# Interface mutations in a minibinder designed against a bacterial deaminase domain

The target was a bacterial protein containing a CMP/dCMP-type deaminase domain.

Target sequence: MQLNKHMALAKRASYKSKSKWKIGAAIIKKNKLLASAHNINKTHPKFGSGDYHMLHAEGHAIWKAIRAGHDISGATMYVYRENQNLAKPCPCCMALIREHGIKEVIYTKG

Starting minibinder, 80 residues: NKLRRLMRQMRRLRRLAKRVVRKLRRSGGSPEYIFILRFLIRLMKYMLKRGRKSRLKRIKYLIRKSRRVIRKARRALAAQ

Modelled complex:
Amino acid sequence: MQLNKHMALAKRASYKSKSKWKIGAAIIKKNKLLASAHNINKTHPKFGSGDYHMLHAEGHAIWKAIRAGHDISGATMYVYRENQNLAKPCPCCMALIREHGIKEVIYTKG
Amino acid sequence: NKLRRLMRQMRRLRRLAKRVVRKLRRSGGSPEYIFILRFLIRLMKYMLKRGRKSRLKRIKYLIRKSRRVIRKARRALAAQ
């Protein structure tokens, strides 16, 4: 299946994941990449925490964008799961995404 | 200075956010607000740890966003 260039950025980010299910997210505004991130393996010794938002690619990407000083209001988020499996954000991630003003979420459908 | 004042505000706000999370958990309330507040609590911790390296713009954003979410969460608690 052919990917548009922005979903390809989310795919590239997913390669860095050490989780069993590799997920990447990319935040795009005005055709520019503001941040990209991957999900973090909860069982990894360095990252073993109950910090729910840091484990998901979506929250990780939002974190990176805010740390970098970007305004993500009105942005589009692309979410890619390995082999184009379904990558619909969970309700908590969707609420976080909306709270930060991201207007659109595009994800692999499976 | 302005930075010190904003950092004090953020410390108070982080403590308040933690208290609101506890109330939400006890009430069996909104997992979405708990998730959003925990994200903001962590980001506030990061900015406080950076001290003088933190940019005023990001601190102001975080204070504004946190106050808004706390207000929404408190209204949700009151409506129960």

The site was a mostly helical surface on which target I62, W63, I66, C92, A95 and L96 formed a nonpolar patch, bordered by R67, E99 and H100. Binder helix 2 lay across the patch, while helix 3 met its polar border. All structures were computed, and every effect on binding reflects a prediction model's assessment of the interface, not a measurement.

## Trial 1: E32Y/I36F

In binder helix 2, E32 touched target A95, and I36 touched target A95, L96 and E99. With both made aromatic, the design ranked far lower than the start. The model could not place it reliably. Crowding was a plausible cause, although neither mutation was isolated.

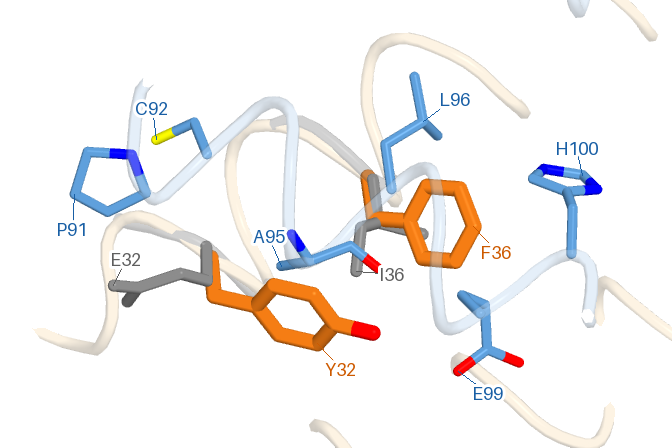
E32Y/I36F laid onto the earlier pose near target A95, L96 and E99, with old side chains gray, new ones orange and target residues blue. The close-ups each come from a single predicted structure, whose polar contacts are dashed; the text counts only contacts that most of the models share.

## Trial 2: R25K/R55P

Binder R25, in helix 1, and R55, in a loop, had no persistent contact with the target. Predicted affinity was essentially unchanged, and the starting design was retained. Neither replacement engaged the target, which probably explained the tolerance.

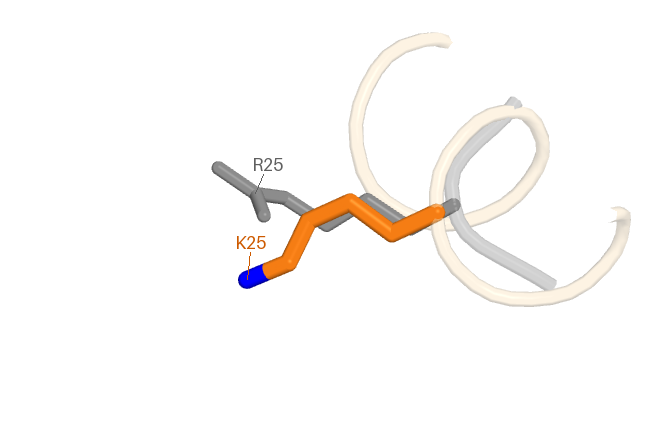
R25K, with no target residue near enough to be drawn.

## Trial 3: I36M/F39I

Binder I36 lay against target A95, L96 and E99, while F39, a helical turn away, reached target H53, I62, W63, I66, L96 and H100. Computed binding fell sharply. No dependable complex emerged, possibly because isoleucine could not fill the space left by the ring, though the flexible methionine may have contributed.

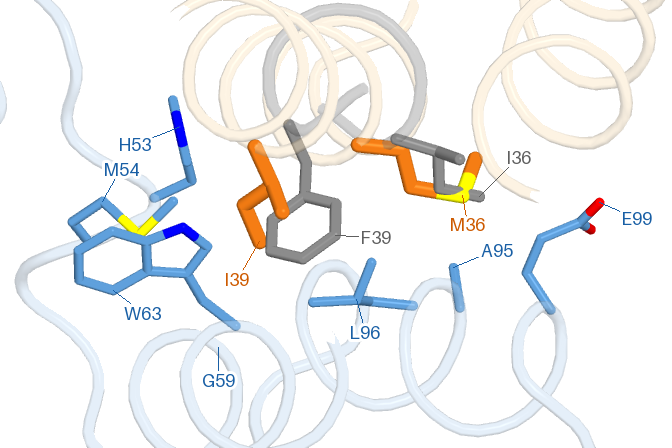
I36M/F39I near target H53, W63, L96 and E99.

## Trial 4: L13V/R68K

Binder L13, in helix 1, made no lasting target contact, and R68, in helix 3, only grazed target E99. The variant ranked better and became the best design so far, so both mutations were carried forward. V13 stayed out of the interface and K68 still only grazed E99, leaving the gain unexplained by contacts.

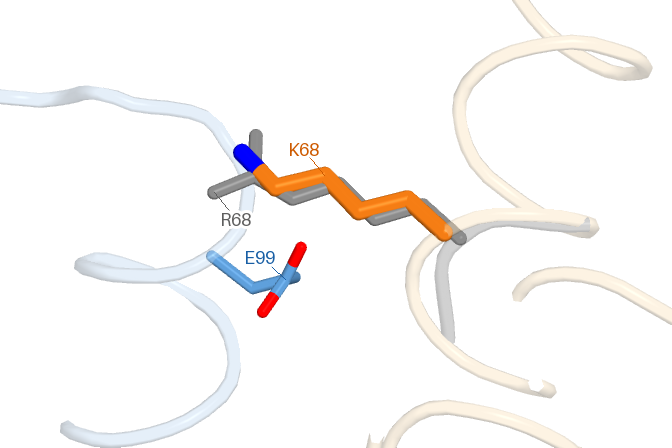
R68K beside target E99.

## Trial 5: E32F/L43Y

In the best design so far, E32 touched target C92 and A95, and L43, further along helix 2, touched target W63 and I66. The double mutant ranked far worse. It adopted a different pose, with F32 against target Y52 and W63, and Y43 against target M54 and C92. This suggested that the original arrangement could not accommodate one or both rings.

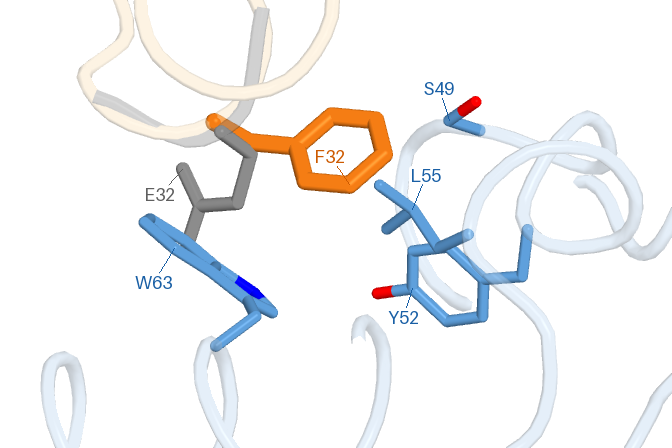
E32F near target Y52 and W63, with the old binder laid onto the new pose.

## Trial 6: E32Q

This mutation removed the charge of binder E32, next to target C92 and A95, while preserving its approximate shape. Predicted affinity was lower. Q32 touched the same residues, so the contacts did not explain the loss. The carboxylate may have offered a longer-range electrostatic benefit in this very basic binder.

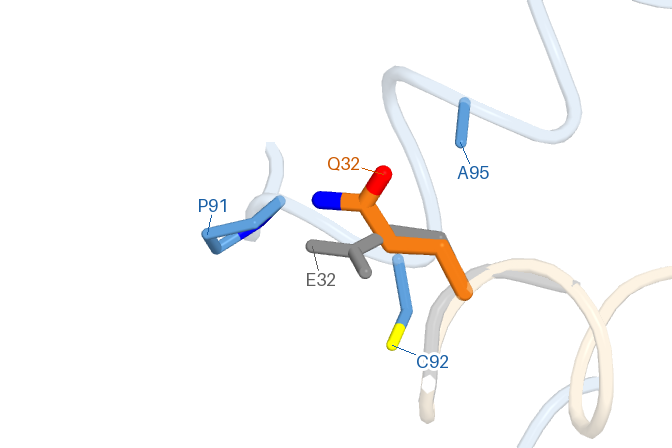
E32Q beside target P91, C92 and A95.

## Trial 7: L43W

Binder L43, which rested against target W63 and I66, was enlarged to tryptophan. By the model, this variant was much less likely to bind. Its placement was uncertain, and the indole was probably too bulky for the space that leucine occupied.

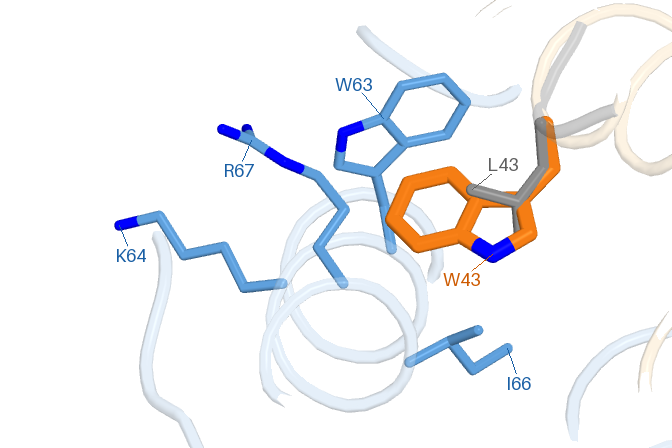
L43W laid onto the earlier pose near target W63, I66 and R67.

## Trial 8: R38Q

Binder R38, in helix 2, made only glancing contact with target S49, G50 and H53. The ranking hardly moved, and the mutation was not kept. Q38 brushed only H53, consistent with a peripheral position whose charge mattered little.

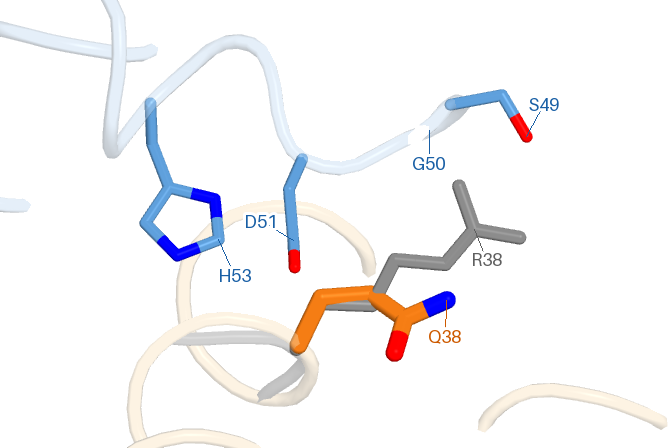
R38Q near target S49, G50, D51 and H53.

## Trial 9: E32P/L43E

Proline replaced binder E32, beside target C92 and A95, and glutamate replaced L43, beside target W63 and I66. Computed binding went down steeply. P32 retained only C92, while E43 kept the leucine's neighbors and hydrogen-bonded to target H100. Binder I36 lost contact with target L96, as did binder R58 with target R67. Burying a carboxylate likely cost more than the new bond returned, but proline may also have been responsible.

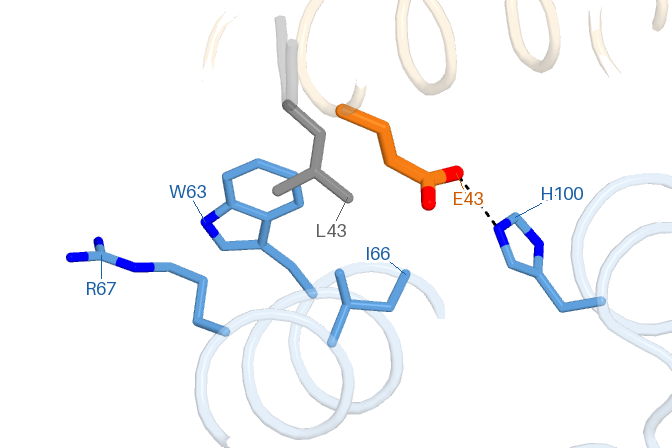
L43E among target W63, I66, R67 and H100.

## Trial 10: F35A/I36K

In helix 2, binder F35 contacted target Y52, H53, C92, C93 and L96, and I36 contacted target A95, L96 and E99. The pair ranked about level with the best design so far and was not adopted. A35 kept only H53 and C92, whereas K36 left L96 but formed a salt bridge with E99. Binder E32 and R42 gained target P91 and M54, respectively, and binder R58 lost target R67 and G69. Gains and losses may have offset each other.

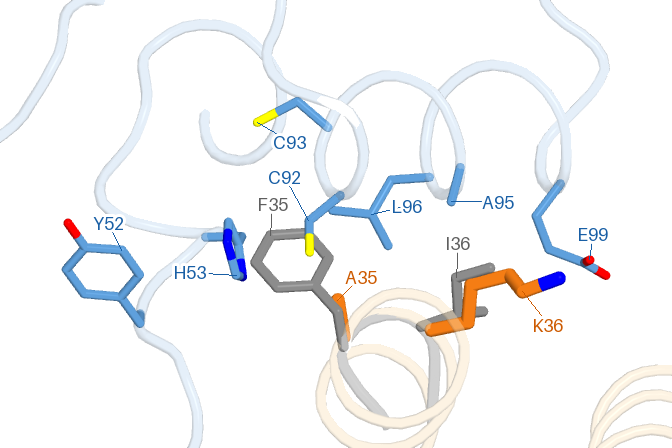
F35A/I36K near target H53, C92, L96 and E99.

## Trial 11: E32M

Binder E32, adjoining target C92 and A95, was exchanged for nonpolar methionine. Predicted affinity was far lower. The model settled on no reliable arrangement. Together with E32Q, this suggested that the position favored a negative charge despite its nonpolar neighbors.

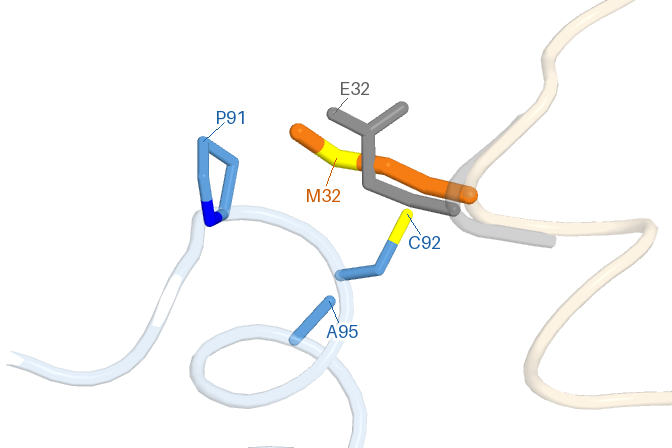
E32M beside target P91, C92 and A95.

## Trial 12: R58H/K65P

In helix 3, binder R58 hydrogen-bonded to the backbone of target I66, R67 and A68, and K65 held target E99 through a salt bridge and a backbone hydrogen bond. The variant ranked far lower. It could not be positioned with confidence. Proline cannot form that salt bridge and may have distorted the helix, but its effect was not separated from that of histidine.

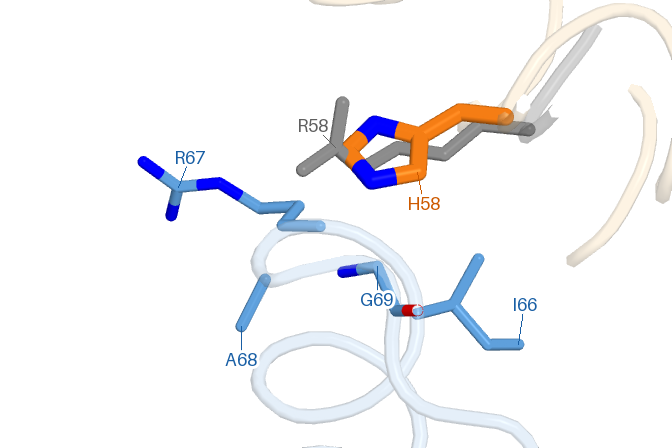
R58H laid onto the earlier pose near target I66, R67, A68 and G69.

## Trial 13: L43K

Lysine took the place of binder L43 against target W63 and I66. The model rated binding much less likely and returned no trustworthy complex. A charge was probably unwelcome on this nonpolar surface, in line with the variant containing L43E.

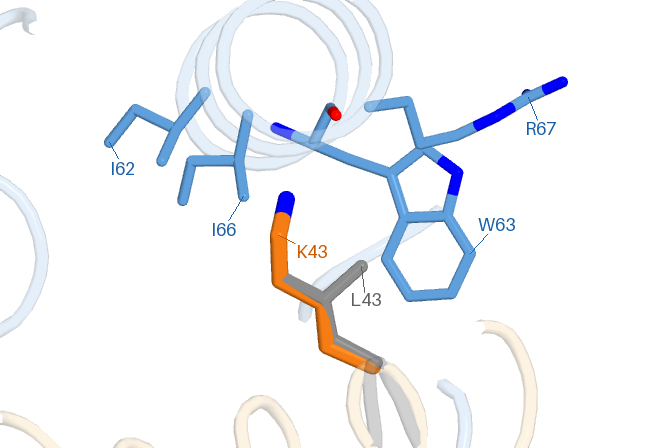
L43K laid onto the earlier pose near target I62, W63, I66 and R67.

## Trial 14: R58S

Binder R58 lay against target R67 and G69 and hydrogen-bonded to the backbone from I66 to A68. With serine there, computed binding went up, and this variant became the best design so far. S58 hydrogen-bonded to the backbone of target I66, R67 and G69. Binder R55 now touched target A68 and bonded to its backbone, and binder L62 reached target I66. The short polar side chain may have allowed a closer approach.

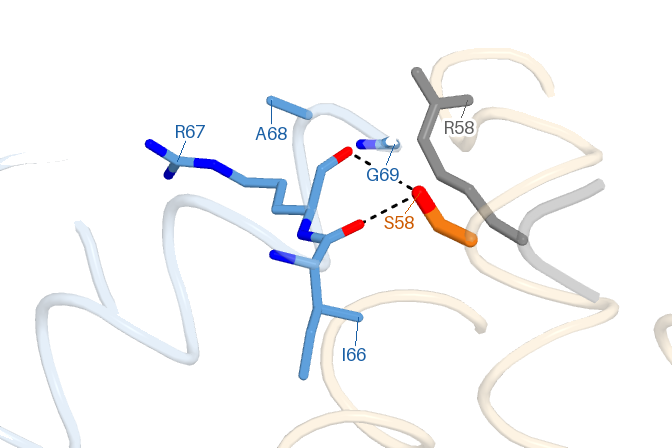
R58S beside target I66, R67, A68 and G69.

## Trial 15: I36V/R55L

Binder I36 touched target A95, L96 and E99, and loop residue R55 bonded to the backbone of target A68. The variant ranked much worse. V36 kept the same partners, but L55 only brushed target R67. Binder S58 lost its bonds to target R67 and G69, and target I66 lost contact with binder F39 while gaining binder M47. Loosening around the target loop was a possible cause, attributable to neither mutation alone.

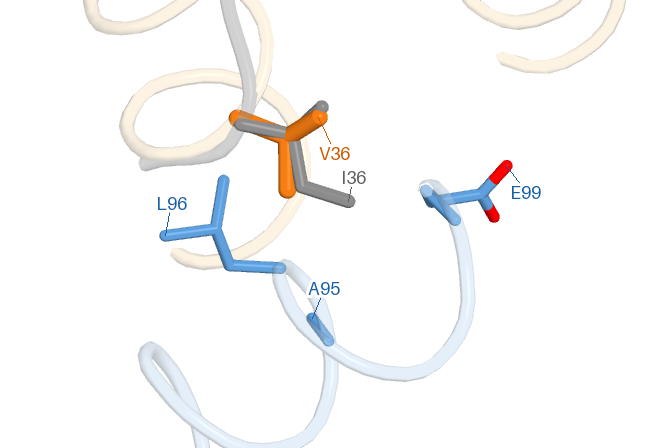
I36V beside target A95, L96 and E99.

## Trial 16: F35Y

A hydroxyl was added to binder F35, which now contacted target C92, C93 and L96. Predicted affinity stayed about the same, and phenylalanine was retained. Y35 kept those contacts and added target H53, suggesting room for the hydroxyl but little benefit from it.

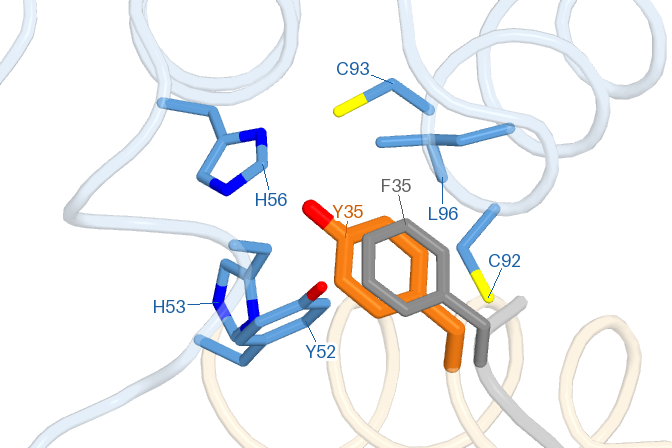
F35Y near target H53, C92, C93 and L96.

## Trial 17: F39I/Y46H

In helix 2, binder F39 sat among target G59, I62, W63, I66 and L96, and Y46 lay against target W63 and R67. This pair ranked lower. H46 kept the tyrosine's partners, but I39 reached only target H53 and L96, and binder R55 lost target A68. Poorer filling of the nonpolar patch was the likeliest reason, although F39I was not tested alone.

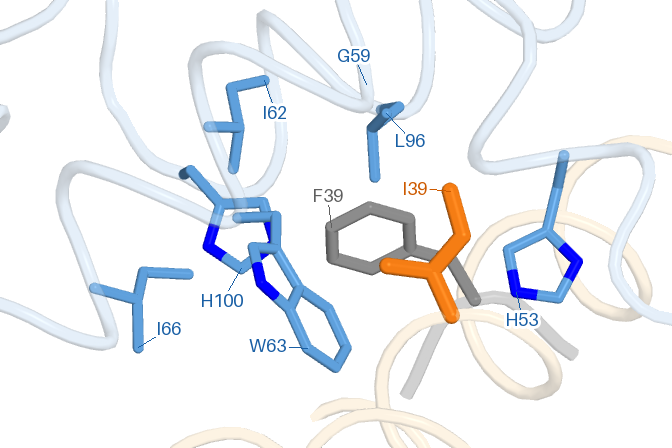
F39I among target H53, I62, W63, I66 and L96.

## Trial 18: R42A

Binder R42, which touched target W63 from helix 2, was shortened to alanine. Computed binding showed no clear change, and the mutation was not carried forward. A42 still touched W63, so the long charged side chain appeared dispensable. Binder R55 lost target A68, suggesting that this contact was not essential either.

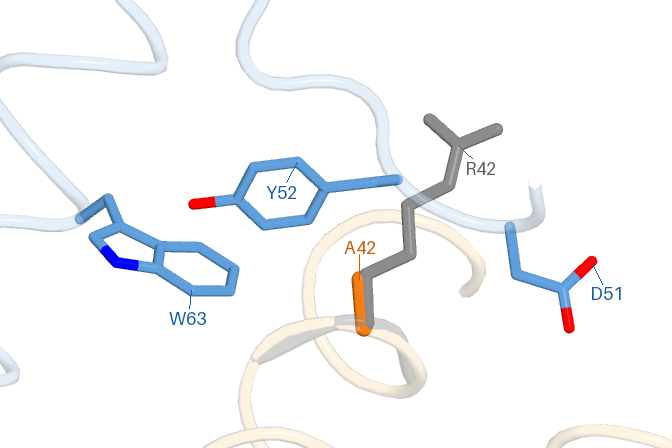
R42A near target D51, Y52 and W63.

## Final design and target preferences

The best design overall was L13V/R58S/R68K, from trial 14. It ranked far better than the start, and its interface was predicted with confidence.

Final sequence: NKLRRLMRQMRRVRRLAKRVVRKLRRSGGSPEYIFILRFLIRLMKYMLKRGRKSRLKSIKYLIRKSRKVIRKARRALAAQ

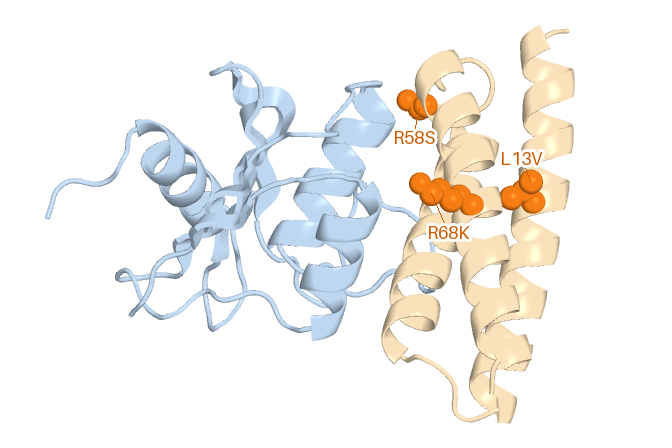
The final complex, with the target pale blue, the binder pale orange and the side chains changed by L13V/R58S/R68K as orange spheres.

The predictions favored a nonpolar face on binder helix 2, with aromatic F39 among target I62, W63, I66 and L96, and medium-sized, aliphatic L43 against W63 and I66. Glutamate was preferred at binder position 32. Binder F35, I36 and Y46 extended this face, although F35Y and F35A/I36K were tolerated, as was removing the charge at position 38 or 42.

On helix 3, the model preferred a small hydrogen-bonding serine to arginine at position 58, facing the target backbone around R67. Binder Y61 bonded to target H100, and binder K65 and K72 formed salt bridges with target E99, though none of these was tested alone.

The predictions argued against bulky or charged residues at binder position 43 and against neutralizing position 32. Less certainly, because the evidence came from paired mutations, they also disfavored losing the ring at 39, adding one at 36, placing proline at 65, and combining I36V with R55L.